Biochemist: The site on this HPt domain-containing protein from Maricaulis is a helical surface where greasy side chains lie beside amides and a carboxylate. How can a nanobody cover the nonpolar parts while leaving the polar groups with partners?

The target sequence: MSNWQDHPEVDPTIIQGLIDAVGHDAFSGMRDQFVTDLRSLAEAYKQAHAGADFDQARAHAHALKGAAANIGLVQLSVIAGQLERDGSDPGSDLAAILDRSIVRLEAAS

The starting nanobody, numbered sequentially rather than by an antibody scheme: QVQLQESGGGLVQPGGSLRLSCAASGFTPGSPHMSWVRQAPGEGREWVSDISRTTGSTFYADSVKGRFTIARDNVKNTLYLLMDSLKSDDTAVYYCARGAWLVFPTLLDHYEHWGQGTQVTVSS

A model of the two together, with the target as the first chain:
């Protein structure tokens, strides 16, 4: 089973640090674009994996891991790191974690 | 293989204008963000602006908002920075960069590809 469940969903200090750095209004617009980027990366992983392009799938997982870690989406970063390492089927876990992470990110800002 | 080449820099008086170009060669299907980042002498890098190729959304640092415009030409595969009302504080090497996600201003190490830069000098 995945060990992402042993981690918090978000790190609010990272999120607050970014808000402090760019300002609340600027963060809101940048967050909305960032959410689009996260969804695009997760979808790109799924499509590359379904097409058996495992090198490309791992590249997308690497980008997703980096994006998630840098905005403080801890569980999403952990599952993306697991997908990067093993190139596995994302299953329903990636979609569920992504959706919850976005809810938490939007609520925190 | 992605290569980014900036051009259009030069010497200009305060209040003047310049248009920077970044020609992209190679194919990057997973990297929709194109950005301008600048570095003034003796200082760290400063994020300037970003545009997403997929959404068309644009973002600007407060220090350039209202004076600079980012744009792209998908036919020529070229990124532009139109700089108006230039000030001495705008003097810097300007780089274009690409990434898979919107890189926040404090996280500049996360761009995937960088150009070599073009010098802009604003001096009377």
């Amino acid at each position: 089973m995945s060990n992402w469940q042993d981690h918090p969903e978000v790190d609010p200090t990272i999120i607050q640090g970014l808000i402090d750095a760019v300002g609340h209004d600027a963060f809101s617009g940048m967050r909305d674009q960032f959410v689009t980027d996260l969804r695009s990366l997760a979808e790109a992983y799924k499509q590359a994996h379904a097409g058996a392009d495992f090198d490309q799938a791992r590249a997308h997982a690497h980008a997703l891991k980096g994006a998630a870690a840098n905005i403080g989406l801890v569980q999403l970063s952990v599952i993306a790191g697991q997908l990067e390492r093993d190139g596995s089927d994302p299953g329903s876990d990636l979609a569920a974690i992504l959706d919850r992470s976005i809810v938490r990110l939007e609520a925190a800002s | 293989q992605v290569q980014l080449q900036e051009s259009g820099g030069g010497l200009v008086q305060p209040g003047g204008s310049l248009r920077l170009s970044c020609a992209a060669s190679g194919f990057t299907p997973g990297s929709p963000h194109m950005s301008w980042v600048r570095q003034a002498p003796g200082e760290g890098r400063e994020w300037v602006s970003d545009i997403s190729r997929t959404t068309g959304s644009t973002f600007y640092a407060d220090s350039v908002k209202g004076r600079f415009t980012i744009a792209r030409d998908n036919v020529k595969n070229t990124l532009y920075l139109l700089m108006d009302s230039l000030k001495s504080d705008d003097t810097a090497v300007y780089y274009c960069a690409r990434g898979a996600w919107l890189v926040f201003p404090t996280l500049l190490d996360h761009y995937e590809h960088w150009g070599q830069g073009t010098q802009v000098t604003v001096s009377s």

Structural biologist: At the start, the binder's CDR3 lies across target L18, M30, F34 and N70, while CDR1 and CDR2 gather around target Q33. All structures and outcomes here are computed, without experimental confirmation. Each step is compared with the working design, the best so far.

Biochemist: Does L102F, in CDR3, leave the target bound more firmly?

Structural biologist: Yes, more firmly in the prediction, so it enters the working design. Leucine rests against target M30 and Q33. Phenylalanine keeps M30 and the backbone hydrogen bond to target D37 but loses Q33, so the contacts don't explain the gain.

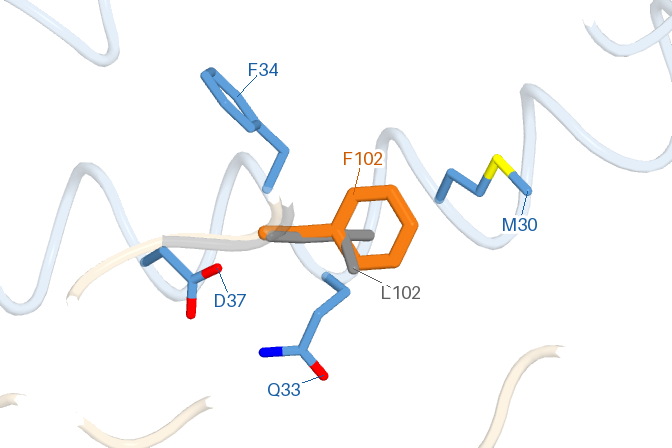
L102F, with the old side chain gray, the new one orange, and target M30, Q33, F34 and D37 blue. These views use one predicted model apiece and draw its polar contacts as dashes; the text counts only contacts that most of the models share.

Biochemist: Is the F59Y variant, in CDR2, a stronger binder?

Structural biologist: No, it is predicted to be far weaker. Phenylalanine covers target G29, M30 and Q33. Tyrosine only grazes G29 and Q33, and binder S57 loses its hydrogen bond to Q33. The added hydroxyl may not fit this close, largely nonpolar contact.

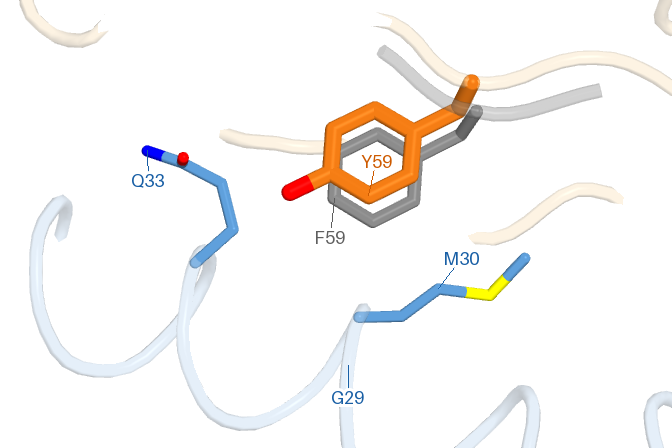
F59Y beside target G29, M30 and Q33.

Biochemist: What does F104L, in CDR3, do to binding?

Structural biologist: It greatly weakens predicted binding. Phenylalanine sits among target L18, F27, M30, F34 and I71, whereas the leucine variant cannot be placed reliably. Perhaps leucine covers too little of that hydrophobic patch.

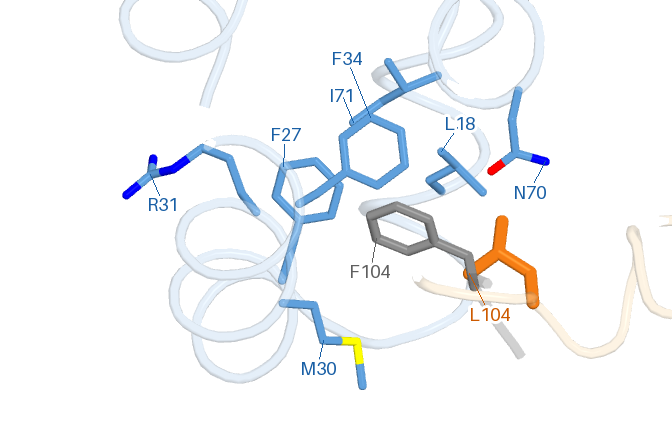
F104L laid onto the earlier pose, with target L18, F27, M30, F34 and I71.

Biochemist: Is the F104I version a better binder than the working design?

Structural biologist: No, a far poorer one by prediction. Its placement is uncertain, leaving no new contacts to trust. Isoleucine is greasy too, so hydrophobicity alone seems unable to replace the ring.

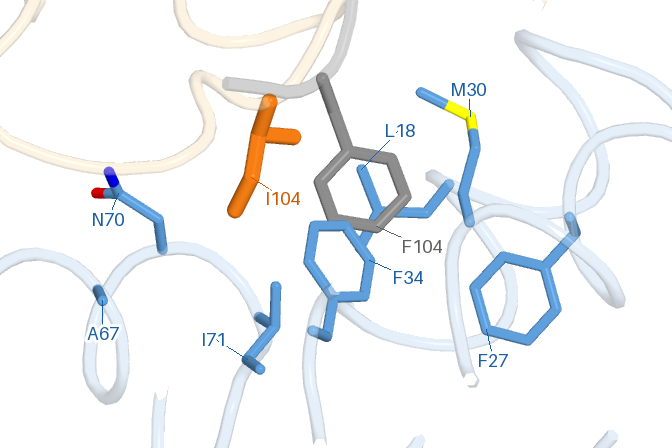
F104I among target L18, F27, M30, F34 and I71.

Biochemist: F104G: keep or toss?

Structural biologist: Toss; computed binding worsens sharply, with no dependable pose. Glycine removes the ring from the hydrophobic patch and may also loosen the loop.

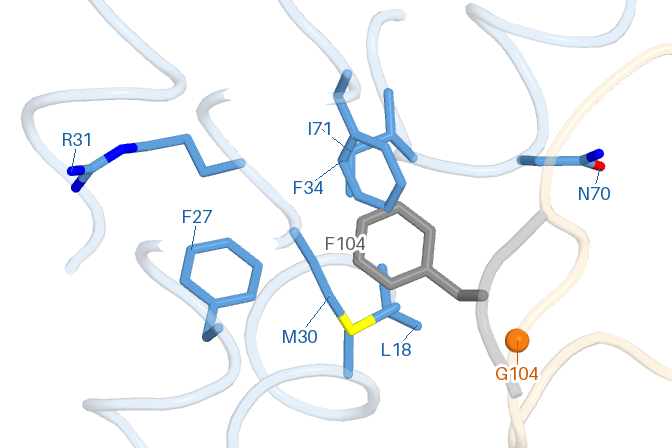
F104G near target L18, F27, M30, F34 and I71.

Biochemist: Is H33Y, in CDR1, a neutral edit?

Structural biologist: No, it is predicted to be highly detrimental. Binder H33 lies against target Q33 and D37 and hydrogen-bonds to D37. The variant has no trustworthy pose; the longer tyrosine plausibly cannot reproduce that bond's geometry.

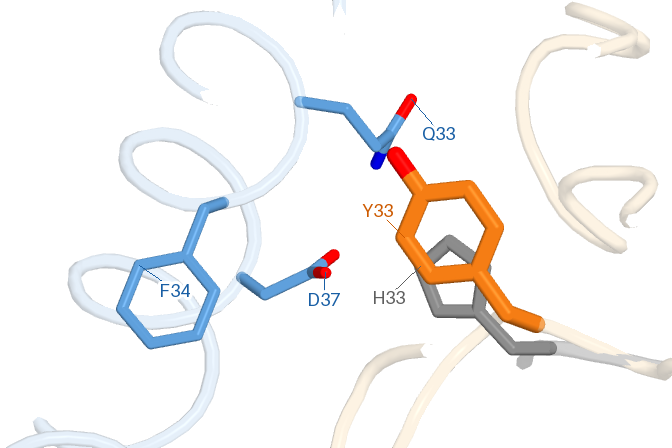
H33Y laid onto the earlier pose, with target Q33, F34 and D37.

Biochemist: Does F104Y give a firmer hold on the target?

Structural biologist: No, the predicted hold is much less firm, and the binder's position is unresolved. The ring survives, but its hydroxyl may be costly to bury in the nonpolar patch that phenylalanine occupies.

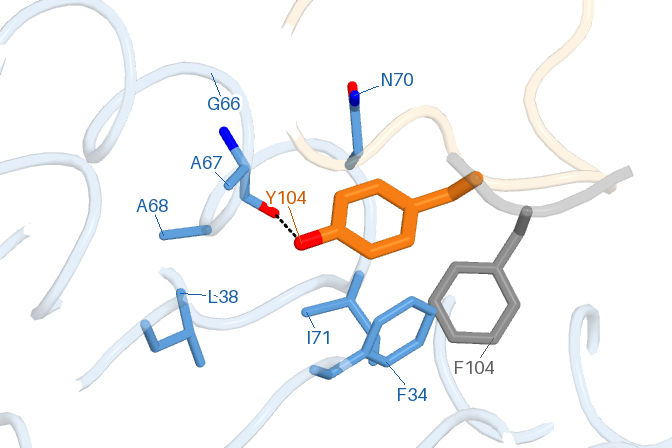
F104Y with target F34, L38, A67, N70 and I71.

Biochemist: Is the T106S variant, in CDR3, stronger?

Structural biologist: No, about equivalent as modelled, so threonine stays. Either residue only brushes target L18 and A21, suggesting that the methyl matters little. Binder P29 gains contact with target Q56, and binder F102 with target Q33, without evident benefit.

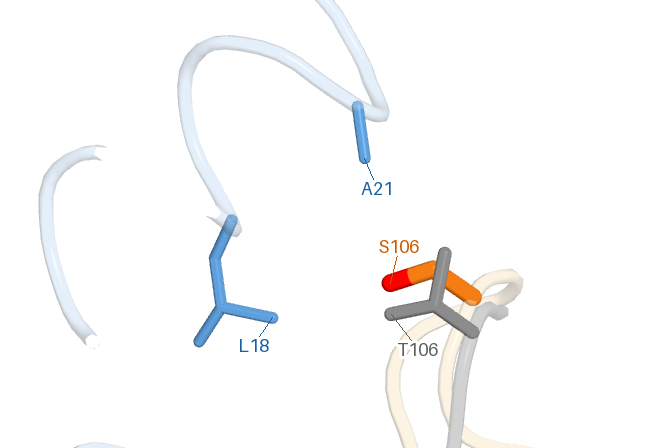
T106S beside target L18 and A21.

Biochemist: How does W101L, in CDR3, affect binding?

Structural biologist: It weakens predicted binding severely. Tryptophan spans target F34, D37, L41, A63, G66, A67 and N70, and hydrogen-bonds to the A63 backbone. Leucine yields no reliable arrangement. The small target residues G66 and A67 probably leave a surface better suited to a flat ring.

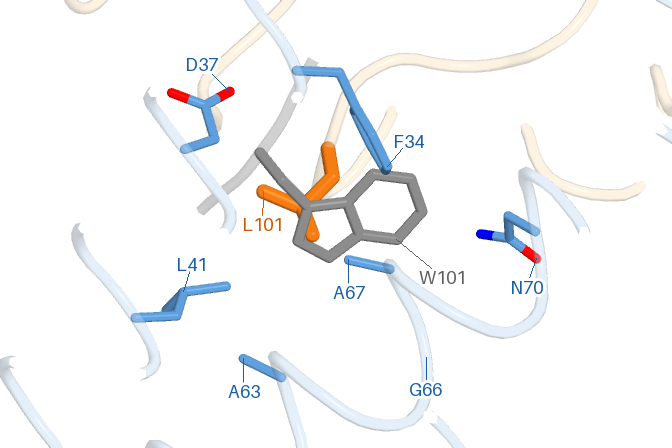
W101L with target F34, D37, L41, A63, G66, A67 and N70.

Biochemist: Does W101Y make a better binder?

Structural biologist: Yes, it is predicted to be better, and joins L102F in the working design. Tyrosine gives up target A63 but keeps most of the packing, and hydrogen-bonds to target N70. Binder F102 gains contact with target Q33, while binder H33 stops packing against target D37. The smaller ring may sit more comfortably here.

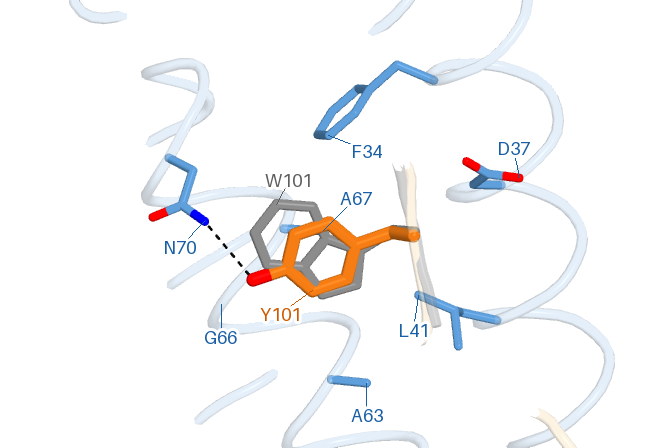
W101Y with target F34, D37, L41, A63, G66, A67 and N70.

Biochemist: T55G, in CDR2: keep or toss?

Structural biologist: Toss; modelled binding is much worse. Threonine hydrogen-bonds to target Q33, while glycine makes no stable contact. A new contact between binder F102 and target F34 apparently cannot compensate.

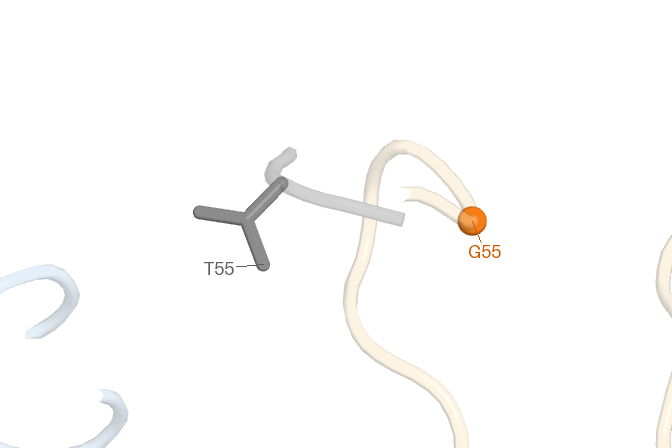
T55G, with the old binder laid onto the new pose and no target residue close enough to draw.

Biochemist: Is F102R neutral for binding?

Structural biologist: No, it is strongly detrimental in the prediction. Arginine touches target F34 and forms a salt bridge with D37, replacing the packing against target M30 and Q33 and the backbone bond to D37. Binder H33 loses its bond to D37 and its contact with Q33, and binder T55 its bond to Q33. The salt bridge seems to cost the surrounding network.

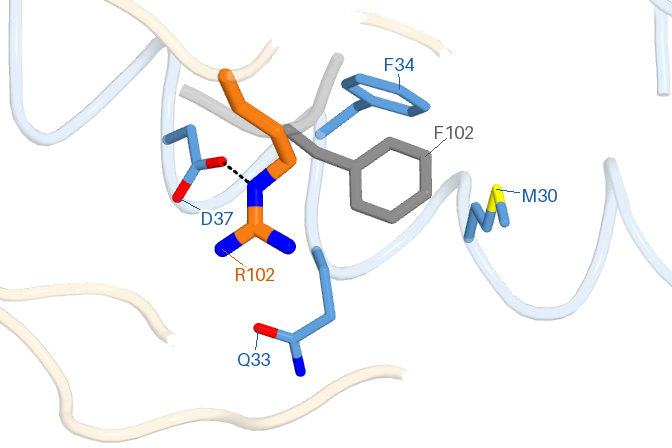
F102R beside target M30, Q33, F34 and D37.

Biochemist: Is the target held more firmly with T55I?

Structural biologist: No, less firmly by prediction. Isoleucine just skims target Q33, although binder F27 gains contact with target Q56. Like glycine, it lacks threonine's hydroxyl, which suggests that the hydrogen bond matters in this design.

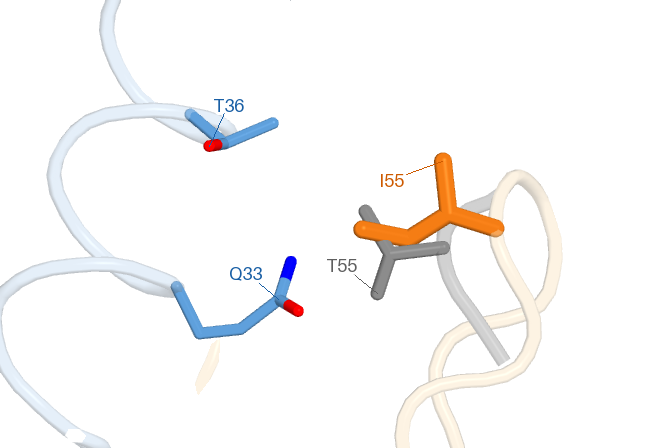
T55I near target Q33 and T36.

Biochemist: Is the S57D variant, in CDR2, a stronger binder?

Structural biologist: No, it is expected to be weaker. By now serine only grazes target Q33, as does aspartate, so the contacts leave the loss unexplained.

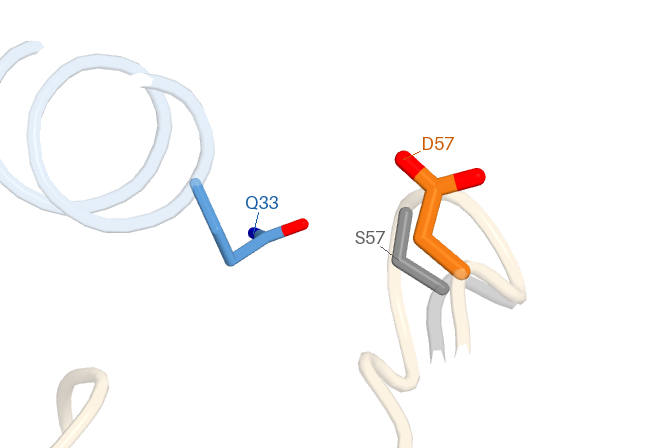
S57D beside target Q33.

Biochemist: What does F104N do to binding?

Structural biologist: It strengthens predicted binding and is carried forward. Of the hydrophobic patch, asparagine keeps only target L18, but it meets target N70, with hydrogen bonds through its own backbone and to that of N70. CDR2 contacts shift too: binder R53 and T54 now hydrogen-bond to target Q33, while binder T55 and F59 lose their hold on it. Binder Y101 loses target F34. The new polar bonds plausibly repay the lost packing, as the other replacements here apparently cannot.

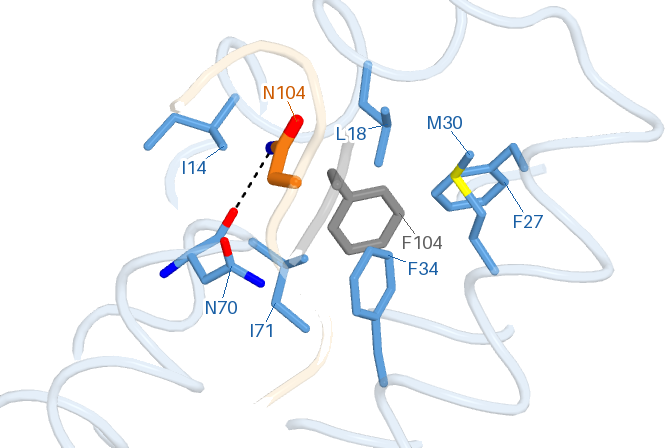
F104N among target L18, F27, M30, F34, N70 and I71.

Biochemist: Is the Y101L version better than this working design?

Structural biologist: No, it is predicted to bind far more poorly. Tyrosine now lies against target D37, G66, A67 and N70, while leucine again gives no credible pose, pointing to a need for the ring.

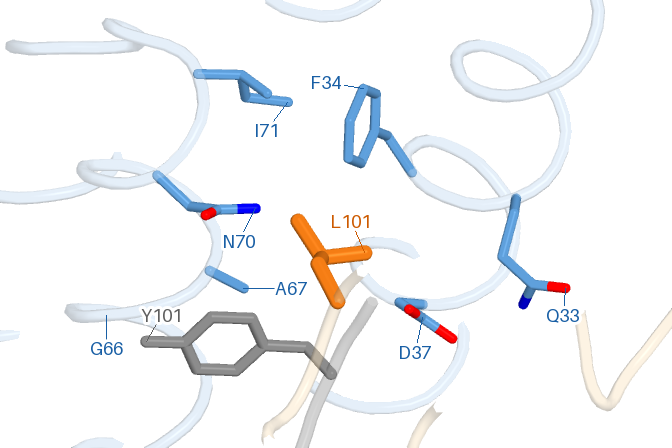
Y101L laid onto the earlier pose, with target D37, G66, A67 and N70.

Biochemist: Y101F: keep or toss?

Structural biologist: Either; computed binding is about the same, and tyrosine stays. Phenylalanine covers the same target residues, and binder H110 gains a hydrogen bond to target N70. The hydroxyl appears dispensable here.

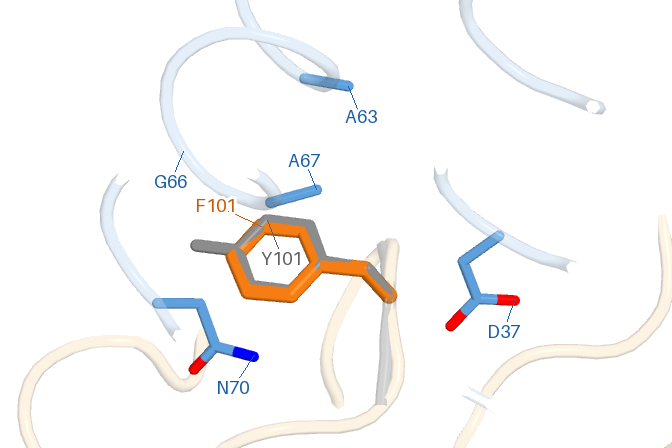
Y101F with target D37, A63, G66, A67 and N70.

Biochemist: Is S52G, in CDR2, a neutral edit?

Structural biologist: No, predicted binding suffers greatly. Serine hydrogen-bonds to target Q33, whereas glycine has no lasting contact. Binder T55 regains its bond to Q33, but binder T54 loses its backbone bond there, and binder H110 leaves target A69. Serine may both engage Q33 and brace the loop.

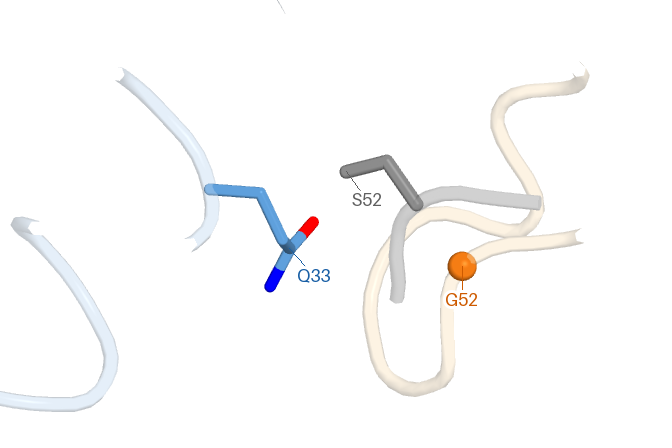
S52G beside target Q33.

Biochemist: Does Y101I leave the target bound more firmly?

Structural biologist: No, far less firmly as modelled. Tyrosine's packing over target G66 and A67 gives way to an uncertain placement. Like leucine, isoleucine seems a poor substitute for an aromatic face.

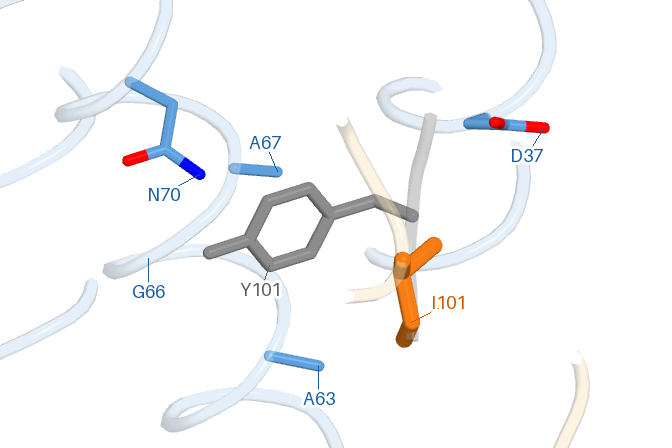
Y101I with target D37, A63, G66, A67 and N70.

Biochemist: Which design ranks highest overall?

Structural biologist: The one carrying L102F, W101Y and F104N. It is predicted to bind far better than the start, with a confidently modelled interface.

Its sequence: QVQLQESGGGLVQPGGSLRLSCAASGFTPGSPHMSWVRQAPGEGREWVSDISRTTGSTFYADSVKGRFTIARDNVKNTLYLLMDSLKSDDTAVYYCARGAYFVNPTLLDHYEHWGQGTQVTVSS

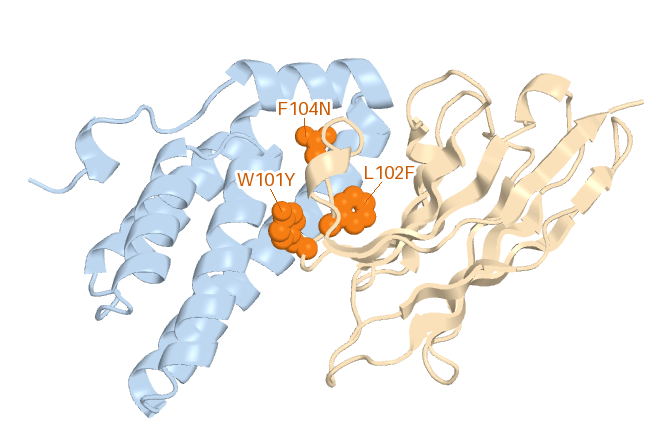
The final complex, with the target pale blue, the binder pale orange, and side chains that differ from the start as orange spheres.

Biochemist: So what does this target want from a binder?

Structural biologist: In CDR3, the predictions favor tyrosine or phenylalanine at 101, over target G66 and A67, and phenylalanine at 102, against target M30, Q33 and F34. At 104 they favor asparagine, hydrogen-bonded to target N70. The other polar groups get partners too: binder H33 for target D37, and binder S52, T54 and the R53 backbone for target Q33. Binder F59 covers target M30 alongside binder W47 and P105, though those two are untested by edits.

The predictions disfavor aliphatic residues at binder position 101, arginine at 102, aspartate at 57, glycine at 52, and glycine or isoleucine at 55. They also argue against leucine, isoleucine or glycine at 104, and tyrosine at 33, 59 or 104. Overall, they favor flat rings against the helices, with compact hydrogen-bonding groups facing target Q33, D37 and N70.